# A nanobody against a Microbacteriaceae nucleotidyltransferase

The starting design was a 119-residue nanobody that sat against a group of strands in a Microbacteriaceae nucleotidyltransferase. All structures here were modelled, so every effect on binding is a prediction, not a measurement.

Target sequence: MTTLIEPDIVALWLVDEVPVRLVWRGERWRASDVPTRIGSRPEDLWHPALTHPVEPWTGWRLQATSARGETLMFEVRQAGDGAWHLLRAFD

Starting nanobody: EVQLLESGGGLVQPGGSLRLSCAASGRISNLFAVAWFRQAPGKERELVSEIILGTGTNYADSVKGRFTISRDNSKNTLYLQMNSLKPEDTAVYYCNADTGRYNRGADYWGQGTLVTVSS

Backbone model:
């Protein structure tokens, strides 16, 4: 039996470029803290030892609570196709 | 300001059916999700069912196969068809509309309608 591992996709709902809701595995989650930007910093793109282009990435870390009452921390990254991928979800 | 009003609650025998309605007093812009919650005496409010617009529907495990959520956009109305009712379904049922905003004005809640399932 072969098991394929697919990236978890999340949908973000942004207001003024800040995520306020997300949908993950078909369930809605509400941001319950102030989300924090994560991702490439300008200095990470300009390292003198680089021999090929570094693709910038952007993402978010946020605490969110589901409609069922479960609360998790989410770290998400926007992929090259514009979709949001889950990096990790934890307590 | 939008107000939600539930109706259709009442007393019913086990095995019976009820249909709850939730009417909105005006148009809700940027609607993210609509839902039914319930709260039994001495218990915390729990999700019964939801429609996440653009995604799909969810049901609590305890009601799957018995309850059906539906929505009529032309009438600004959310429904919950409840079949095969059991005494443990006794609760005040609340309608919820989530506009996906950050502040407290993102959610609209009704005042609730009581459903009692008893012999």
């Amino acid at each position: 039996m072969t098991t394929l591992i697919e990236p978890d996709i999340v949908a973000l709902w942004l207001v003024d470029e800040v995520p306020v809701r997300l949908v993950w595995r078909g369930e809605r989650w509400r941001a319950s803290d102030v989300p924090t930007r994560i991702g490439s910093r300008p200095e990470d793109l300009w390292h003198p030892a680089l021999t090929h282009p570094v693709e910038p990435w952007t993402g978010w870390r946020l605490q969110a609570t589901s409609a069922r009452g479960e609360t998790l921390m989410f770290e998400v990254r926007q992929a090259g196709d514009g979709a949001w991928h889950l990096l990790r979800a934890f307590d | 300001e939008v107000q939600l009003l539930e109706s259709g609650g009442g007393l019913v025998q086990p095995g019976g059916s009820l249909r709850l309605s939730c009417a909105a007093s005006g148009r809700i812009s940027n609607l993210f999700a609509v839902a039914w919650f319930r709260q039994a005496p001495g218990k915390e409010r729990e999700l019964v069912s939801e429609i996440i617009l653009g995604t799909g529907t969810n049901y609590a495990d305890s009601v799957k196969g018995r309850f059906t959520i539906s929505r009529d956009n032309s009438k600004n109305t959310l429904y919950l068809q409840m079949n095969s009712l059991k005494p443990e379904d006794t609760a005040v049922y609340y309608c919820n509309a989530d506009t996906g905003r950050y502040n407290r004005g993102a959610d609209y809640w009704g005042q609730g309608t009581l459903v009692t399932v008893s012999s």

Numbering runs sequentially along each chain, not by an antibody scheme. The target presented an arginine cluster (R21, R28, R30) beside a hydrophobic patch (W13, V23). The nanobody met the arginines with E50, D98 and D107, laid F32 across both regions, and hydrogen-bonded through its CDR3 backbone. Each mutant was made from, and compared with, the best design so far, called the parent.

## T99→I

This CDR3 substitution left predicted binding essentially unchanged. Threonine had only grazed the target's W13, and isoleucine found no lasting contact, so its extra hydrophobic surface apparently went unused. The nanobody's T55 also lost its packing on target G26. The parent was kept.

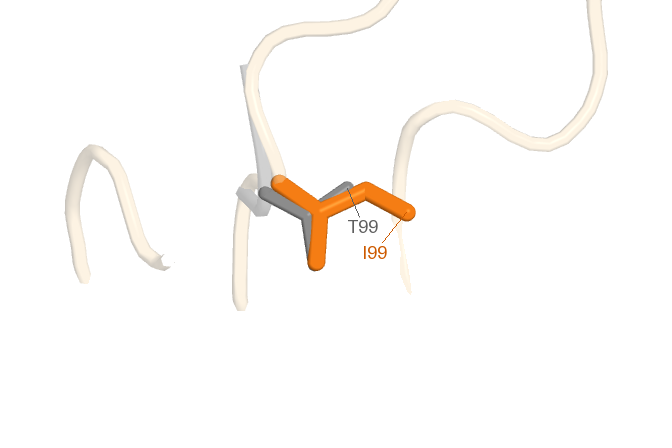
T99→I, with no target residue near enough to draw; close-ups show the old side chain in gray, the new in orange and target residues in blue. Dashes in these pictures mark polar contacts in a single prediction; the text follows the consensus of the predictions, so the two can differ.

## G100→N and D107→G

With both CDR3 substitutions, predicted affinity fell sharply. The G100 backbone had hydrogen-bonded to target W13, and D107 had formed a salt bridge with target R30. The mutant could not be placed reliably. Crowding at 100 or the missing charge at 107 could each be responsible.

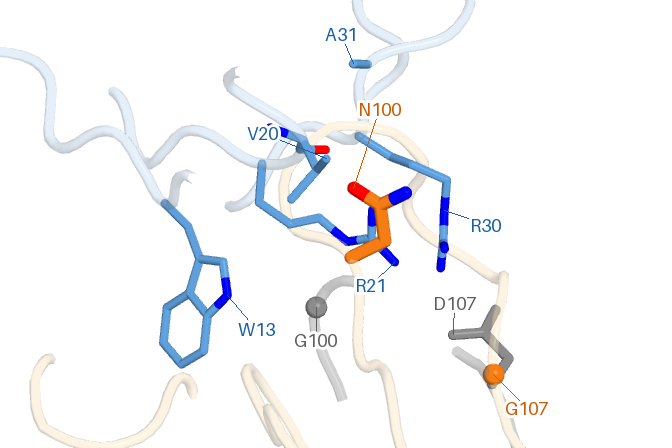
G100→N and D107→G overlaid on the parent's pose, near target W13, R21 and R30.

## N96→G

On its own, this substitution was predicted to be severely damaging. N96, at the base of CDR3, had hydrogen-bonded to target R28, and without it no dependable binding pose emerged. Glycine removes the amide and frees the backbone, so it may have both cost the bond and loosened the loop.

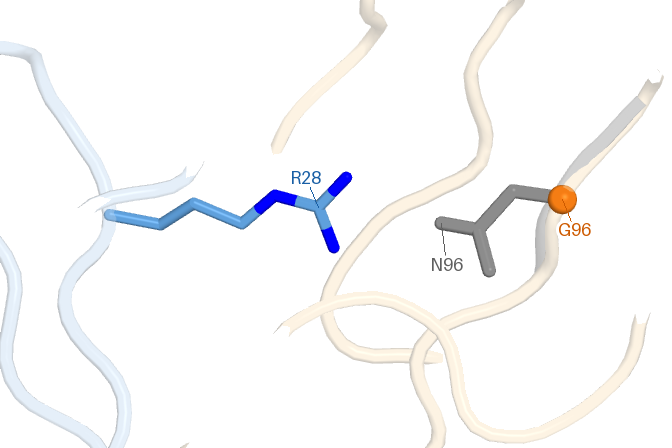
N96→G overlaid on the parent's pose, beside target R28.

## F32→Y and A35→I

This CDR1 mutant scored far below the parent. F32 had lain against target W13, R21, V23 and R28, while A35 just reached R28. The mutant's placement was uncertain. A hydroxyl on the closely surrounded ring, or a branched side chain replacing a methyl, may not have fitted.

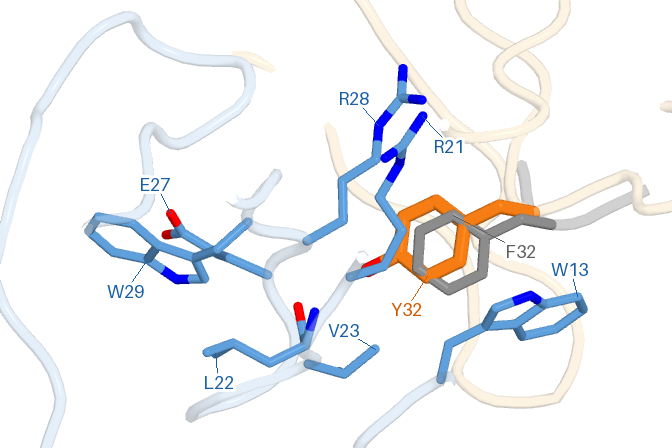
F32→Y overlaid on the parent's pose, among target W13, R21, V23 and R28.

## E50→Y and G100→M

The modelled interaction became much weaker. In CDR2, E50 had paired with target R28, a salt bridge that tyrosine cannot make. In CDR3, methionine added a long side chain where glycine's backbone had bonded to target W13. No credible pose remained to show which mattered more.

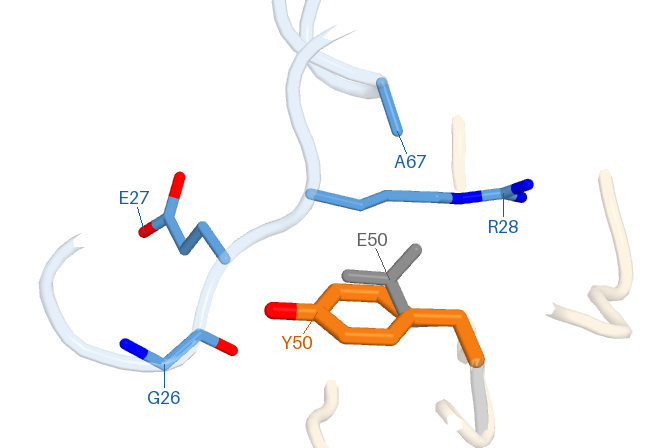
E50→Y overlaid on the parent's pose, near target G26, E27, R28 and A67.

## R101→F

Phenylalanine at this CDR3 position was predicted to be tolerated, without a gain, and the parent stayed. R101 had hydrogen-bonded to target R21 through its backbone, whereas F101 merely brushed target V15. The arginine side chain therefore seemed dispensable, though the contacts do not explain why losing the bond cost so little.

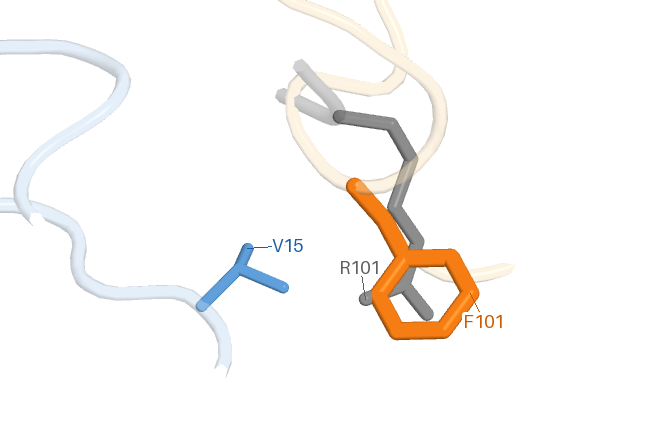
R101→F beside target V15.

## N30→R and D98→L

Predicted binding was greatly reduced, and the mutant had no well-defined pose. N30 in CDR1 had been marginal, just touching target W13, but D98 in CDR3 had formed salt bridges with target R21, R28 and R30. Leucine cannot balance those charges, making it the likelier culprit, although the added arginine was not tested separately.

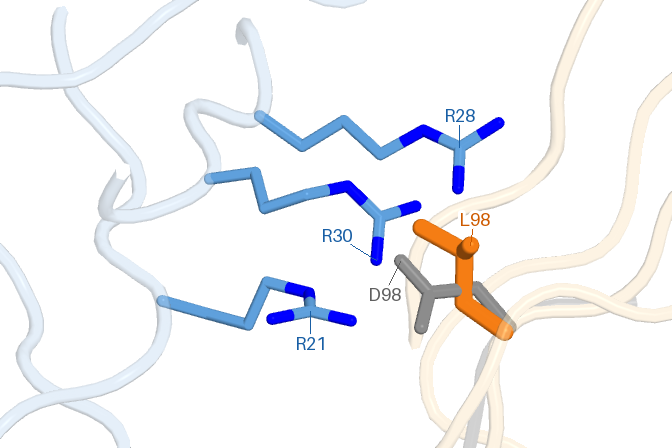
D98→L overlaid on the parent's pose, facing target R21, R28 and R30.

## A33→I and A35→P

Together these CDR1 substitutions were predicted to be highly damaging. A33 had rested against target R28, with A35 at the limit of contact, and the mutant could not be docked with any certainty. Isoleucine may have crowded the arginine, or proline, which lacks a backbone NH, may have disturbed the nanobody's own strand.

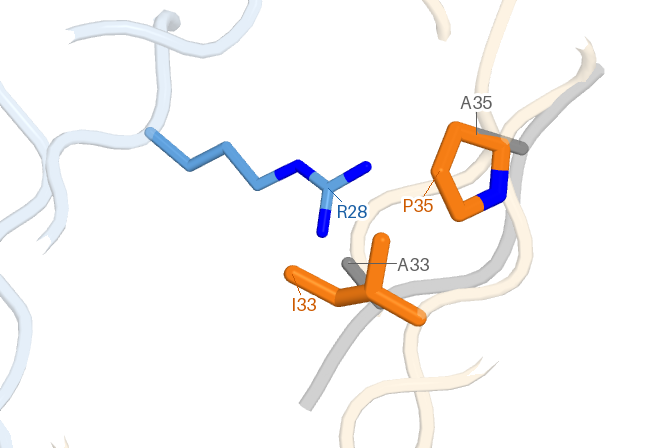
A33→I and A35→P overlaid on the parent's pose, next to target R28.

## Y102→S

Predicted affinity rose with this CDR3 substitution. Tyrosine had packed against target V20, whereas serine hydrogen-bonded through its backbone to target R21. The nanobody's N103 picked up the V20 contact, and its L53 reached target W13. Removing the ring probably let the loop settle more favorably. This mutant became the parent.

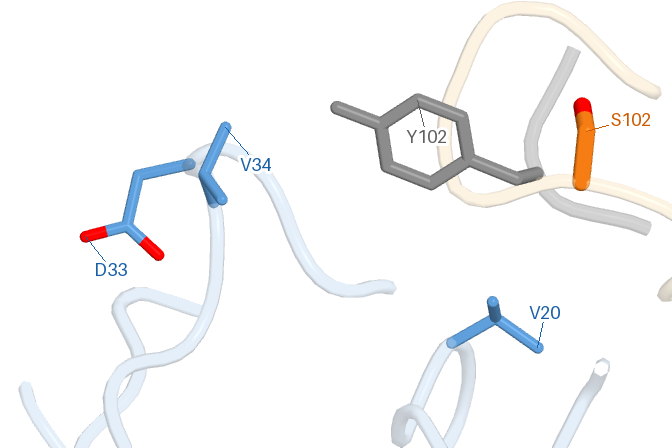
Y102→S near target V20, D33 and V34.

## A33→F and I52→R

The mutant scored well below its parent, a large drop. A33 in CDR1 had contacted target R28, and I52 in CDR2 had lain along target E27 and R28. With no reliable pose, the cause is open: a ring could obstruct R28, and a new arginine could repel it.

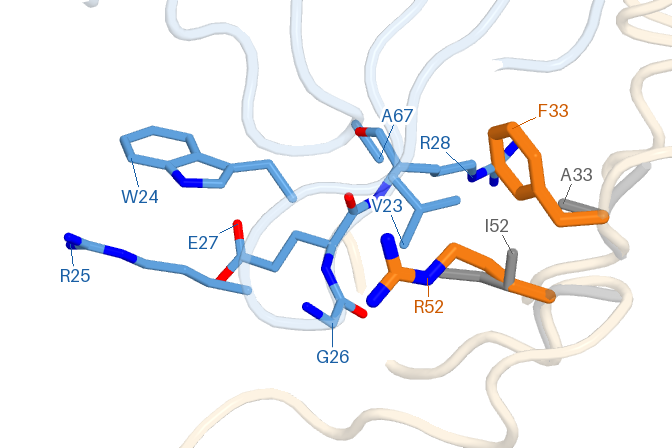
I52→R and A33→F overlaid on the parent's pose, near target V23, E27 and R28.

## F32→L and A35→L

These CDR1 substitutions made the modelled interaction far weaker and left the pose unresolved. Leucine at 32 stays hydrophobic but lacks the flat face that had spanned target W13, R21, V23 and R28. Leucine at 35 adds bulk near R28. As with F32→Y, position 35 changed too, so the ring's own contribution was not isolated.

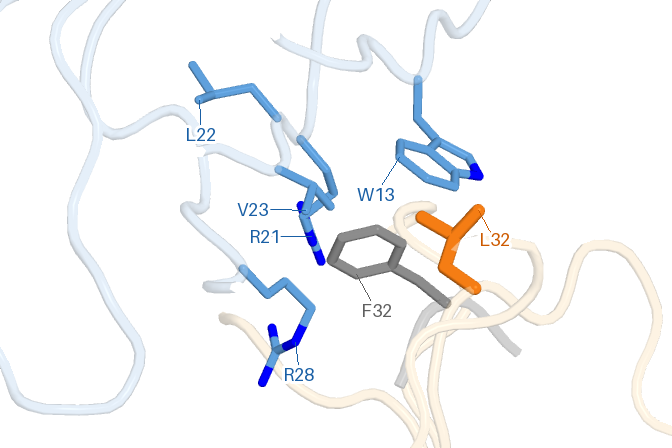
F32→L among target W13, R21, V23 and R28.

## L31→F and G56→F

The pair was predicted to be strongly advantageous. Neither original residue had held a consistent contact. Now F31 in CDR1 lightly touched target W13, F56 in CDR2 covered target V23 and G26, and the nanobody's L53 also reached V23. Its T55 gave up V23 and G26, and E50 lost packing against target R28 while keeping the salt bridge.

Better burial of the hydrophobic patch is a plausible explanation, though the gain belongs to the pair. Both substitutions were carried forward.

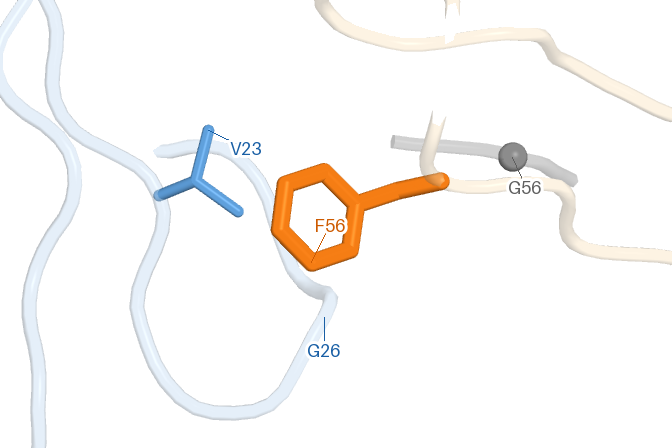
G56→F against target V23 and G26.

## F56→G and R104→G

Predicted affinity fell steeply. Returning CDR2 position 56 to glycine removed its contacts with target V23 and G26, and the nanobody's L53 lost V23 as T55 regained it. In CDR3, R104 had had no regular partner, and glycine only skimmed target R30 and A31. The result supports a role for F56, but a more flexible CDR3 may also have contributed.

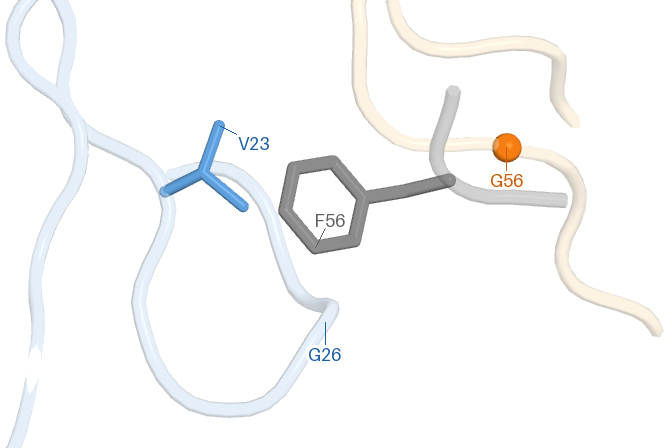
F56→G beside target V23 and G26.

## N30→I and G100→A

Predicted binding was again much reduced. In CDR1, isoleucine lost asparagine's faint contact with target W13. In CDR3, alanine leaned on target R21 in place of glycine's backbone bond to W13. Even a methyl may displace this stretch of backbone, which would fit the results with asparagine and methionine, although each came with a second substitution.

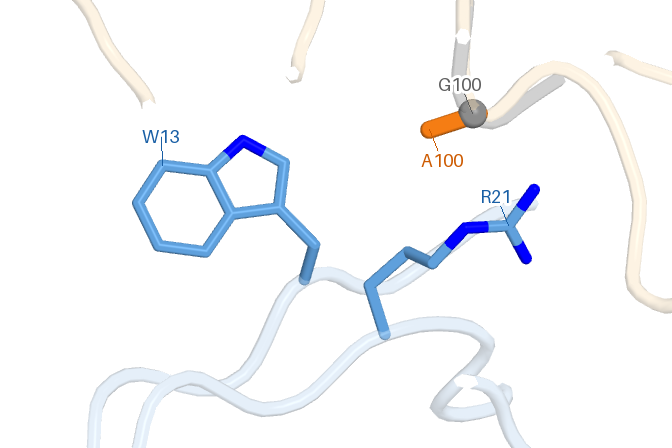
G100→A near target W13 and R21.

## E50→R and T99→P

This combination scored far below the parent and yielded no trustworthy pose. The CDR2 substitution turned the salt-bridge partner of target R28 into a like charge. T99 had scarcely touched target W13, but proline could distort CDR3 between D98 and G100. Either change might account for the loss.

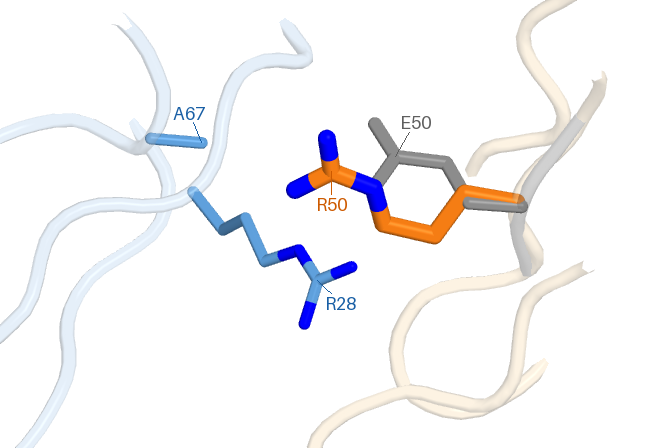
E50→R overlaid on the parent's pose, near target R28 and A67.

## L53→M and N103→P

The modelled interaction grew stronger. In CDR2, methionine kept leucine's contacts with target W13 and V23 and extended to A11. In CDR3, N103 had by now only glancing contacts, including target V20, R21 and R30, whereas proline's backbone accepted a hydrogen bond from R21.

The nanobody's I52 gained target V23, F56 shifted from G26 to A11, and the G105 backbone bonded to R30, while D98 lost its salt bridge to R28. A longer hydrophobic reach and a stiffer loop may both have helped. This mutant became the parent.

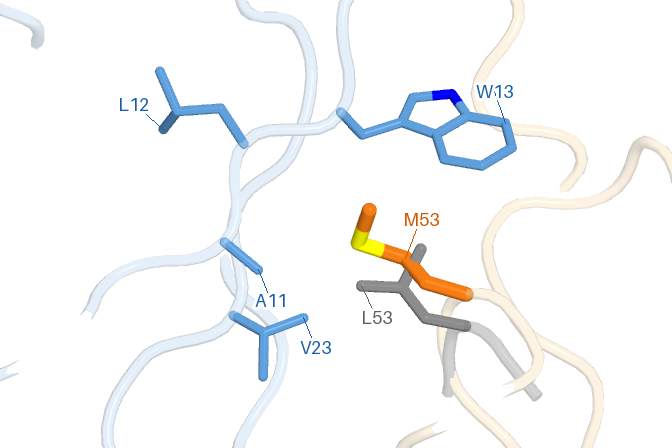
L53→M against target A11, W13 and V23.

## T57→I

Predicted affinity held about level, so the parent was retained. Neither threonine nor isoleucine at this CDR2 position engaged the target consistently. Despite adjoining F56, the added hydrophobic group apparently had nothing to bury itself against.

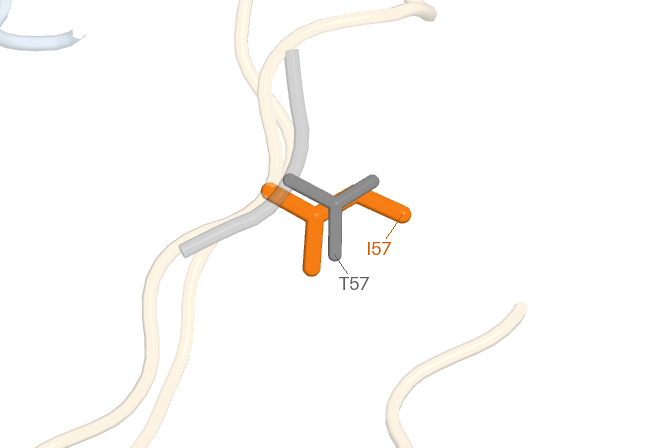
T57→I, with no target residue close enough to be shown.

## I52→R and D98→K

These substitutions were predicted to be very damaging, and no convincing pose was found. I52 in CDR2 had packed against target V23 and R28, and D98 in CDR3 had paired with target R21 and R30. Both now brought positive charge toward the arginine cluster, so repulsion is a reasonable inference.

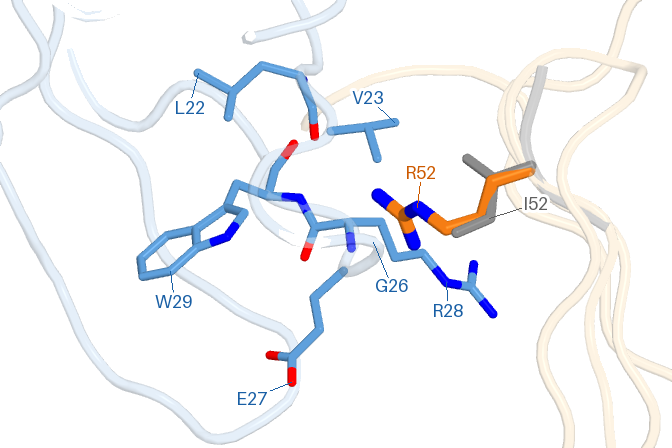
I52→R overlaid on the parent's pose, near target V23, E27 and R28.

## The design with L31→F, L53→M, G56→F, Y102→S and N103→P

The best design carried these substitutions. Its predicted binding was greatly improved over the start, and its interface was modelled with confidence.

Final nanobody: EVQLLESGGGLVQPGGSLRLSCAASGRISNFFAVAWFRQAPGKERELVSEIIMGTFTNYADSVKGRFTISRDNSKNTLYLQMNSLKPEDTAVYYCNADTGRSPRGADYWGQGTLVTVSS

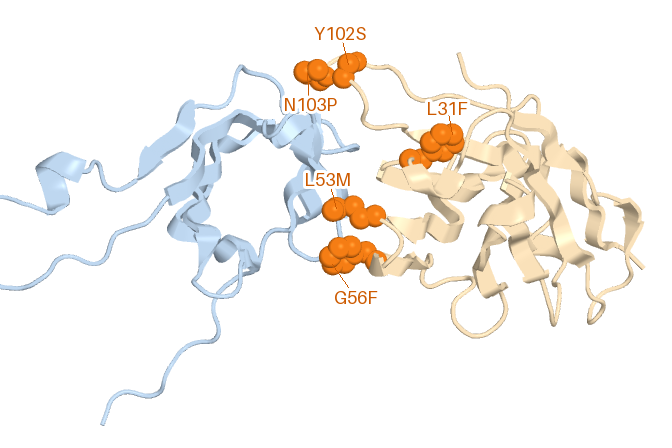
The final complex, with the target pale blue, the nanobody pale orange and the side chains that differ from the start as orange spheres.

## What the predictions favor

The target's arginines call for acidic partners: the nanobody's E50 for R28, D98 for R21 and R30, and D107 for R30. The models also favor keeping N96, whose replacement alone was very damaging, although its bond to R28 was not among the final design's main contacts.

The target's A11, W13 and V23 patch favors hydrophobic cover, supplied by the nanobody's F32, I52, M53 and F56, with F31 at the margin. Nearby, N58 offers a polar side chain to the backbone of target G26.

In CDR3, the predictions favor residues that let the backbone make hydrogen bonds: G100 to target W13, S102 and P103 to R21, and G105 to R30. Serine was preferred to tyrosine at 102, while extra hydrophobicity at 57, 99 or 101 brought no predicted gain.

The models argue against removing the acids, adding positive charge at nanobody positions 50, 52 or 98, replacing F32, or enlarging A33, A35 or G100. Those warnings come from paired substitutions, so they are less certain for any single position.